Reading a minibinder interface, mutation by mutation

The target is a photolyase/cryptochrome alpha/beta domain-containing protein from Euteleostomi: MVVNTIHWFRKGLRLHDNPSLKESIQGADTVRCVYILDPWFAGSSNVGISRWRFLLQCLEDLDASLRKLNSRLFVIRGQPTDVFPRLFKEWSIKRLSYEYDSEPFGKERDAAIRKLASEAGVEVVVRISHTLYDLDKIIELNGGQSPLTYKRFQTLISRMEAVETPVESITAEVMGKCTTPVFDDHDDKFGVPSLEELGKWGHFCCVC

The starting design is a 78-residue minibinder: GSASLSEQEQIEFLEAQLYLRRADYYYEHDRDDPEVMRLARRYARRGLEKLEGFSPEVLEIFEYDEVRDHFVFRFNLR

The predicted pose of the binder on its target:
Amino acid sequence: MVVNTIHWFRKGLRLHDNPSLKESIQGADTVRCVYILDPWFAGSSNVGISRWRFLLQCLEDLDASLRKLNSRLFVIRGQPTDVFPRLFKEWSIKRLSYEYDSEPFGKERDAAIRKLASEAGVEVVVRISHTLYDLDKIIELNGGQSPLTYKRFQTLISRMEAVETPVESITAEVMGKCTTPVFDDHDDKFGVPSLEELGKWGHFCCVC
Amino acid sequence: GSASLSEQEQIEFLEAQLYLRRADYYYEHDRDDPEVMRLARRYARRGLEKLEGFSPEVLEIFEYDEVRDHFVFRFNLR
Repeated sequence: MVVNTIHWFRKGLRLHDNPSLKESIQGADTVRCVYILDPWFAGSSNVGISRWRFLLQCLEDLDASLRKLNSRLFVIRGQPTDVFPRLFKEWSIKRLSYEYDSEPFGKERDAAIRKLASEAGVEVVVRISHTLYDLDKIIELNGGQSPLTYKRFQTLISRMEAVETPVESITAEVMGKCTTPVFDDHDDKFGVPSLEELGKWGHFCCVC
Repeated sequence: GSASLSEQEQIEFLEAQLYLRRADYYYEHDRDDPEVMRLARRYARRGLEKLEGFSPEVLEIFEYDEVRDHFVFRFNLR
């Protein structure tokens, strides 16, 4: 059986210390790393140009790191609930992985995606690694509220189970026989957009 | 009146602290690896920038200046 996988990047744009990505690659024939740019998010946020520039820089760095593994980042415009059913079918996906997201909106989004994956017969692999510690548990330990001082925060995490040492970066050895299908039109279809292109997608982000 | 953050603000405030903790975590375990230290520096800067979006009252309670000085010094930020 051919095992085609997607690793869905959201906040943790890195190959280092990413156990869900490492697990997704294990026993897989292909892996495609996907970042989804939601046009509504890009246009509806009152986020300054420096935060957008930072995001695009992170995506370019991630793509550069993936190229060293003969892979590429797939940047896709759309909403996750529209994009994933199409990708699951088009790419014959058997496994979807991502880092756990503790934000309420992220939880709702991820629950919807998990349902769509289940309906498509796609295994979901999720690990808590973006926040290092379980953010929901920290709030619970602090009586339902975020700690207001860094000292209190440090006290709370000292009571939690020790975090294992960072998982090493994905190397060529970890990739093994796992490959990424990349075609000549990759940059046209899936390339990291320029800041100017990103502004046009959202209709609200006018580049100065 | 800064004692009460909205639910969303509390999550963002804690997430910023977790970014800072991750920077120190990478420093503690992999400080001799230049690529990991570049990531650690990115997390430290990201955490500090996120905290700077909160009100002066919140930042005073947090003792932000002392926290910032630790990360600026350890990670040679700016």

The binder's first helix lies across target residues L135, I138, I139 and F153, reaching loops around H130 and P166. Its second helix faces the target's R14, H16 and F54, and later helices meet the target's Y150. All structures and binding outcomes here are computational estimates, with nothing measured. Each candidate mutates the working design, the best binder so far.

1. Which direction does predicted binding move with Q17R+R22Q+Y25W? Binder Q17 hydrogen-bonds to the target's P147 backbone, R22 forms a salt bridge with target D17, and Y25 rests on target L132, V163 and P166. It moves sharply downward. The model cannot place this candidate reliably, so no new contacts can be read. Disrupted polar pairings may be responsible, but no mutation can be singled out.

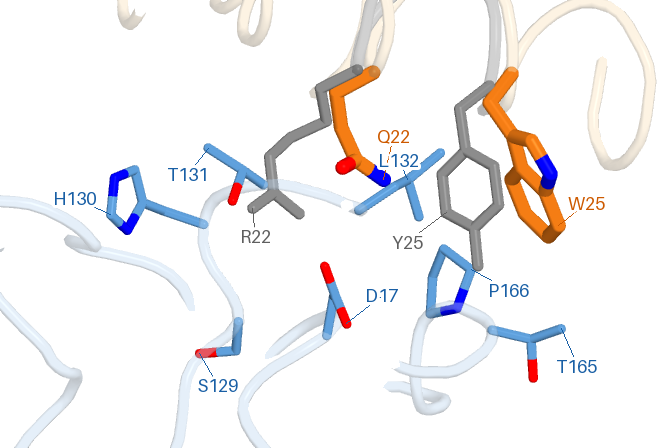
Y25W and R22Q near target D17, L132 and P166, with old side chains gray, new ones orange and target residues blue. Each close-up shows one of several predicted models, with close polar atoms joined by dashes; the text counts only contacts that most of the models share.

2. Gain, loss or no change from L18M+R21K+K50Q? Binder L18 touches target T131, Y133, L135 and F153, R21 lies against target F153 and I157, and K50 has no lasting partner. A predicted gain, and all three mutations enter the working design. M18 additionally reaches target L132, while K21 keeps its packing and adds a backbone hydrogen bond with target Y150. Either could contribute.

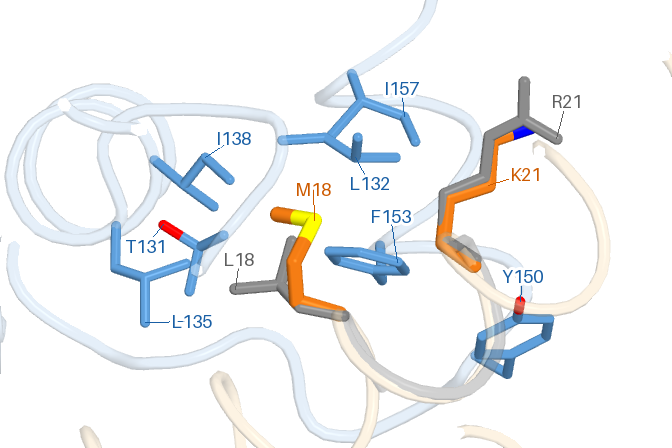
L18M and R21K beside target L132, Y150, F153 and I157.

3. Is F13M+L14I+R22H a downgrade? Binder F13 covers target L148, L14 nestles among target L135, I138, I139, P147 and F153, and R22 pairs with target D17. No, the prediction is essentially a lateral move, and the working design stands. M13 only grazes the target, I14 loses target I139, and H22 trades the salt bridge for hydrogen bonds to target T131. Losses and gains may cancel.

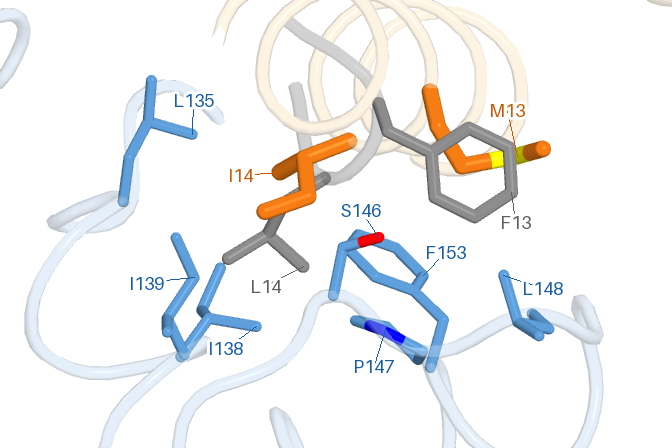
L14I and F13M near target L135, I139, P147 and L148.

4. Does I11A+Q17E+F62Y impair binding? Binder I11 touches target S102, E103 and I139, Q17 bonds to the target's P147 backbone, and F62 leans on target T149 and Y150. Yes, predicted binding is badly impaired. A11 loses contact, and although Y62 stays packed, E17 and L20 both leave target Y150. Glutamate cannot donate glutamine's hydrogen bond to a backbone carbonyl, a plausible cause among several.

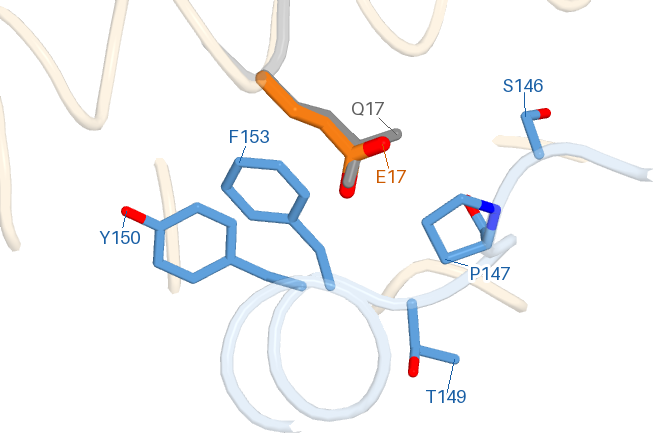
Q17E beside target P147, Y150 and F153.

5. Would E7F+Y25P+F62L help or hurt? Binder E7 touches target P104, Y25 spreads over target L132 and the V163–P166 loop, and F62 meets target T149 and Y150. It is predicted to hurt severely, and no dependable bound structure emerges. Proline is a natural suspect, since it removes the ring and disrupts helical hydrogen bonding, but it is not tested alone.

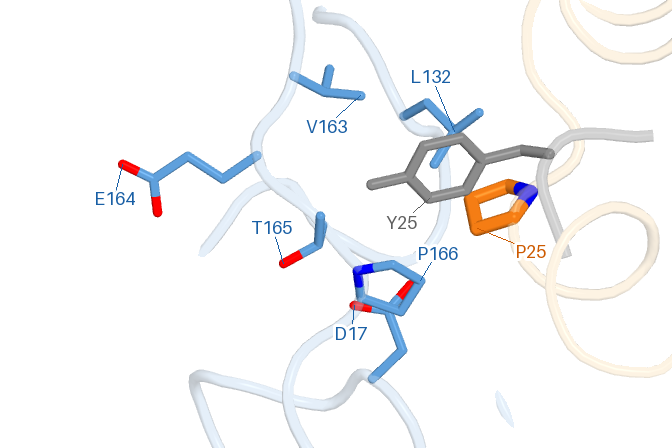
Y25P, laid onto the earlier design's pose, near target L132, V163 and P166.

6. Which way does F62D move binding, given that the binder's phenylalanine rests on target T149 and Y150? Downward, the model says. D62 finds no stable partner, and binder M18 also slips off target L135. This single mutation suggests that a short, charged side chain cannot replace the ring's nonpolar surface.

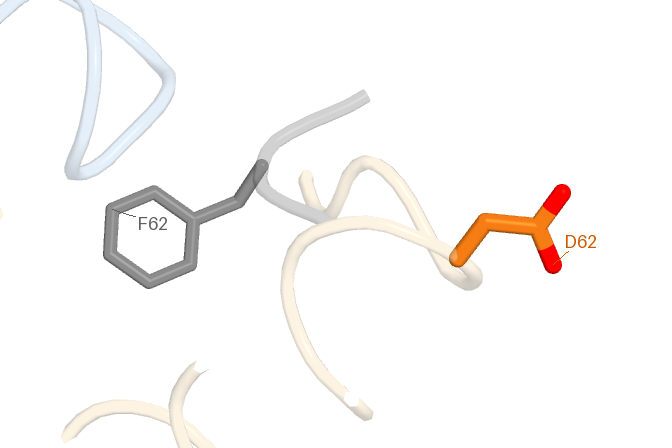
F62D, with the old binder laid onto the new pose and no target residue near enough to draw.

7. Gain, loss or no change from Q10S+Y25W+R46A? Binder Q10 and R46 hydrogen-bond to the backbones of target S146 and K11, respectively, while Y25 covers the target's V163–P166 loop. No real change is predicted, so none is kept. S10 and A46 give up those bonds, with A46 touching target F54 instead. W25 still covers the loop, which makes tryptophan a less likely sole culprit in candidate 1.

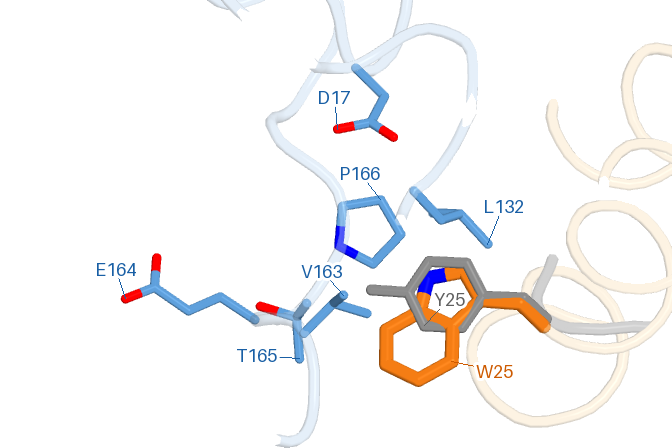
Y25W against target L132, V163, T165 and P166.

8. Should I11V count as a downgrade, where the binder's isoleucine touches target S102, E103 and I139? No, it is computed to be a sideways step and is set aside. V11 exchanges target I139 for P104. Either branched side chain apparently serves here.

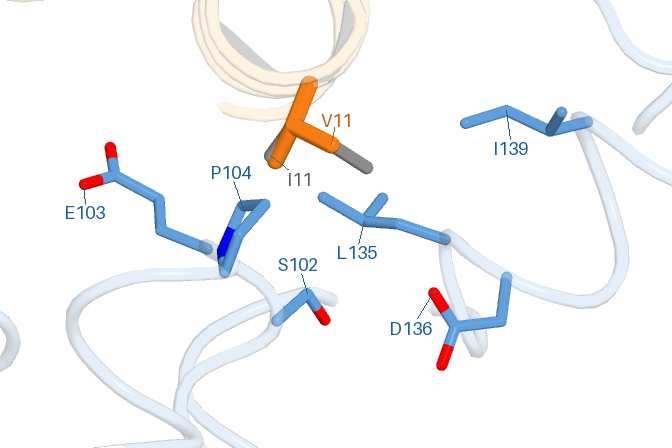
I11V near target S102, E103, P104 and I139.

9. Does R22I impair binding? The binder's arginine pairs with target D17 and bonds to the target's S129 and H130 backbones, but sits near positively charged target R14. No, predicted binding is left intact, and the working design keeps arginine. I22 simply packs against target T131 and L132. Arginine's bonds may be offset by repulsion and the cost of shedding water.

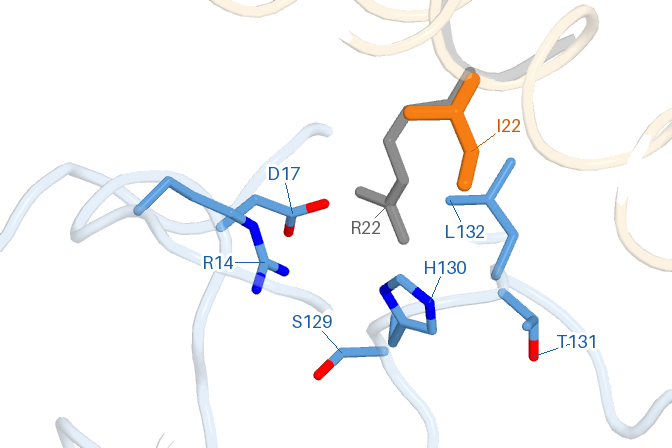
R22I among target R14, D17, T131 and L132.

10. Would M18D help or hurt, with the binder's methionine lying against target T131, L132, Y133, L135 and F153? It helps in the prediction and joins the working design. D18 hydrogen-bonds to the backbones of target L132 and Y133. This greasy-looking spot probably offers backbone NH groups that a carboxylate can satisfy and leucine or methionine cannot.

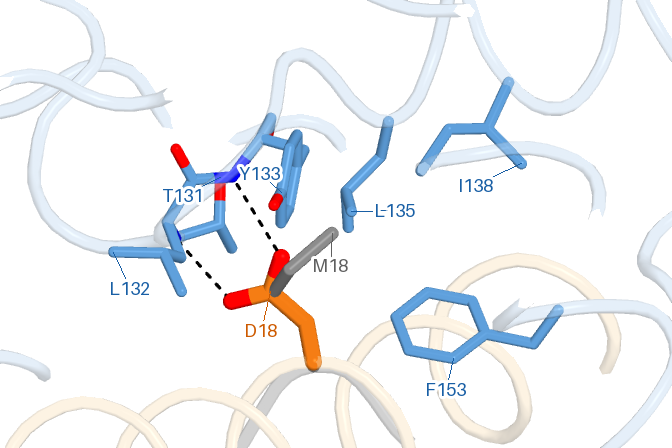
M18D beside target T131, L132, Y133 and L135.

11. Where does binding go with L14V+L39D+R45Q? Binder L14 fills the hydrophobic patch around target I138, L39 lies on target R14 and H16, and R45 has no regular partner. Predicted binding goes down. V14 keeps its packing and Q45 reaches target F54, but D39 hardly meets the target, and binder R42 loses its bond to target L13. Loosening of the second helix is a possible cause.

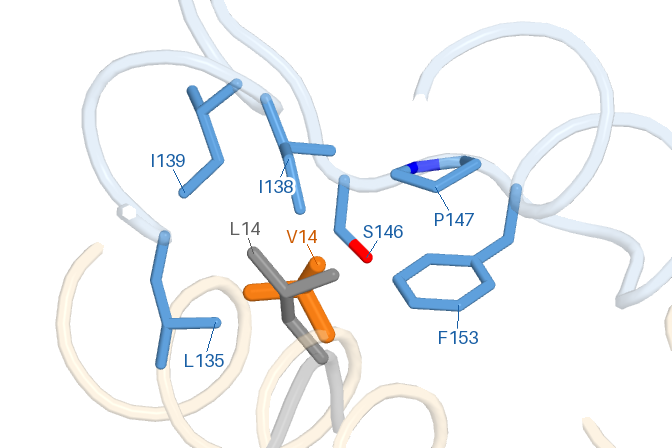
L14V among target L135, I138, I139 and F153.

12. Gain, loss or no change from E7R+R42M+I61L? Binder E7 touches target P104, R42 bonds to the target's L13 backbone, and I61 brushes target L148 and T149. A modelled loss. R7 bonds to the target's G144 backbone, and L61 remains marginal. M42 preserves packing on target F54 and C58 but cannot donate arginine's hydrogen bond, which may matter.

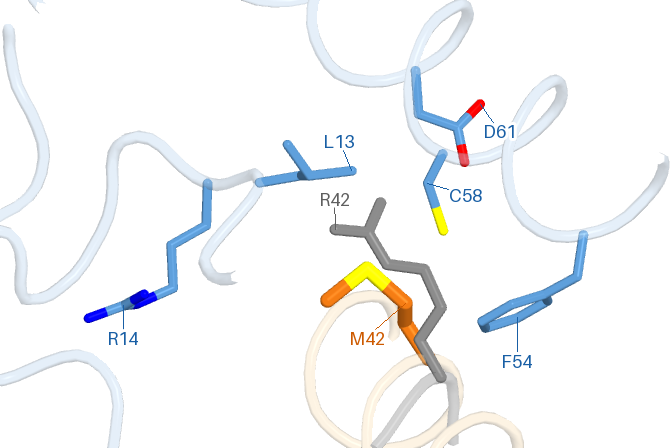
R42M near target L13, F54 and C58.

13. Is I11V+E12L+L14V a downgrade? Binder I11 touches target S102, E103 and I139, E12 sits near like-charged target E103, and L14 occupies the patch around target I138. No, it is a predicted upgrade and becomes the working design. V11 loses target I139, L12 packs against target E103, and V14 adds a backbone hydrogen bond with target S146. Relieved repulsion is an appealing explanation, especially as I11V was neutral earlier, but E12L is never isolated.

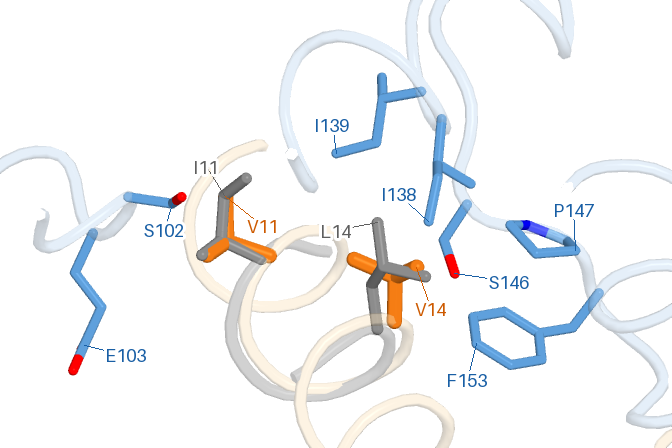
L14V and I11V near target E103, I138, S146 and F153.

14. Does K21E impair binding, when the binder's lysine lies along target L132, F153 and I157? No, expected binding holds level, and lysine stays. E21 retains that packing and adds hydrogen bonds to target Y150 and Q154, without evident benefit. The side chain's carbon stretch seems to matter more than its charge.

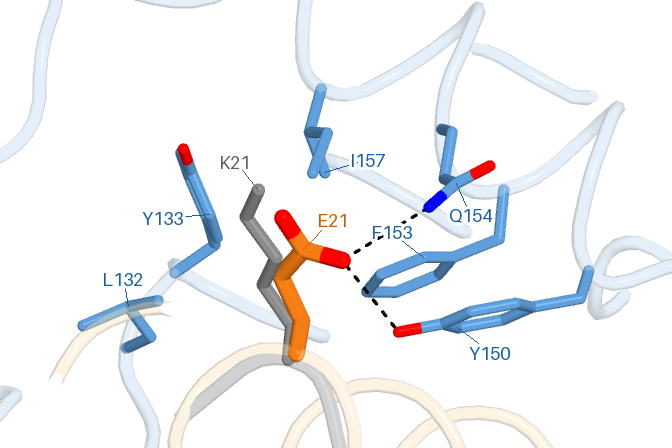
K21E beside target Y150, F153, Q154 and I157.

15. Would R22N+D30I+E49Q help or hurt? Binder R22 pairs with target D17, D30 skims target H16 and P166, and E49 skims target R51. It hurts greatly in the model. I30 settles on target P166, but N22 scarcely reaches the target, Q49 disengages, and binder Y25 loses its bond to target E164. Isoleucine and histidine both stayed in contact at position 22, so lost packing may matter more than lost charge, though blame cannot be assigned.

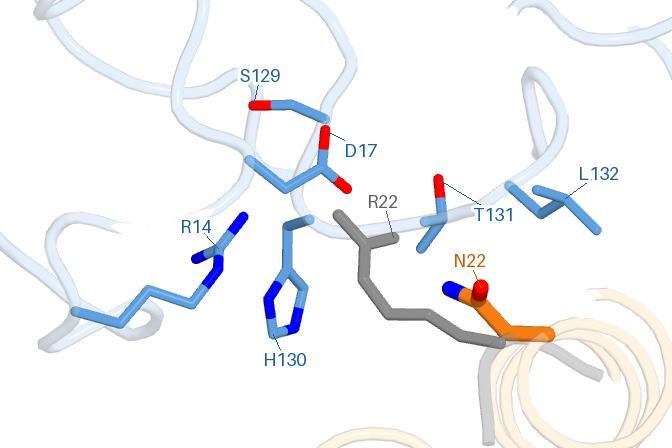
R22N near target D17, T131 and L132.

The best design overall is candidate 13, which carries I11V+E12L+L14V+L18D+R21K+K50Q and is predicted to bind far better than the start, with a confidently modelled interface: GSASLSEQEQVLFVEAQDYLKRADYYYEHDRDDPEVMRLARRYARRGLEQLEGFSPEVLEIFEYDEVRDHFVFRFNLR

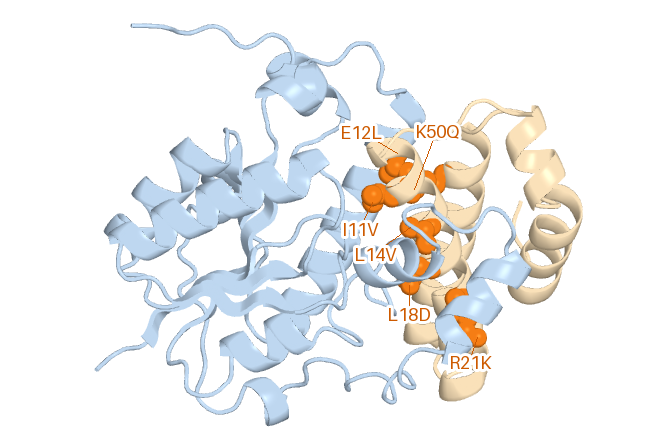
The final complex, target pale blue and binder pale orange, with side chains that differ from the start as orange spheres.

The predictions favor a first helix that combines packing with hydrogen bonds to the target's backbone. The clearest evidence supports aspartate at binder position 18, facing target L132 and Y133, and phenylalanine over aspartate at 62, against target Y150. Less directly, they favor branched hydrophobic residues at binder 11 and 14, an uncharged residue at 12 beside target E103, glutamine at 17, an aromatic at 25, and leucine 39 and arginine 42 on the second helix. Binder positions 21 and 22 tolerate changes of charge when packing survives. Avoid aspartate at 62, and be wary of a charge at 17, asparagine or glutamine at 22, proline at 25 and aspartate at 39, each seen only alongside other mutations in candidates predicted to bind worse.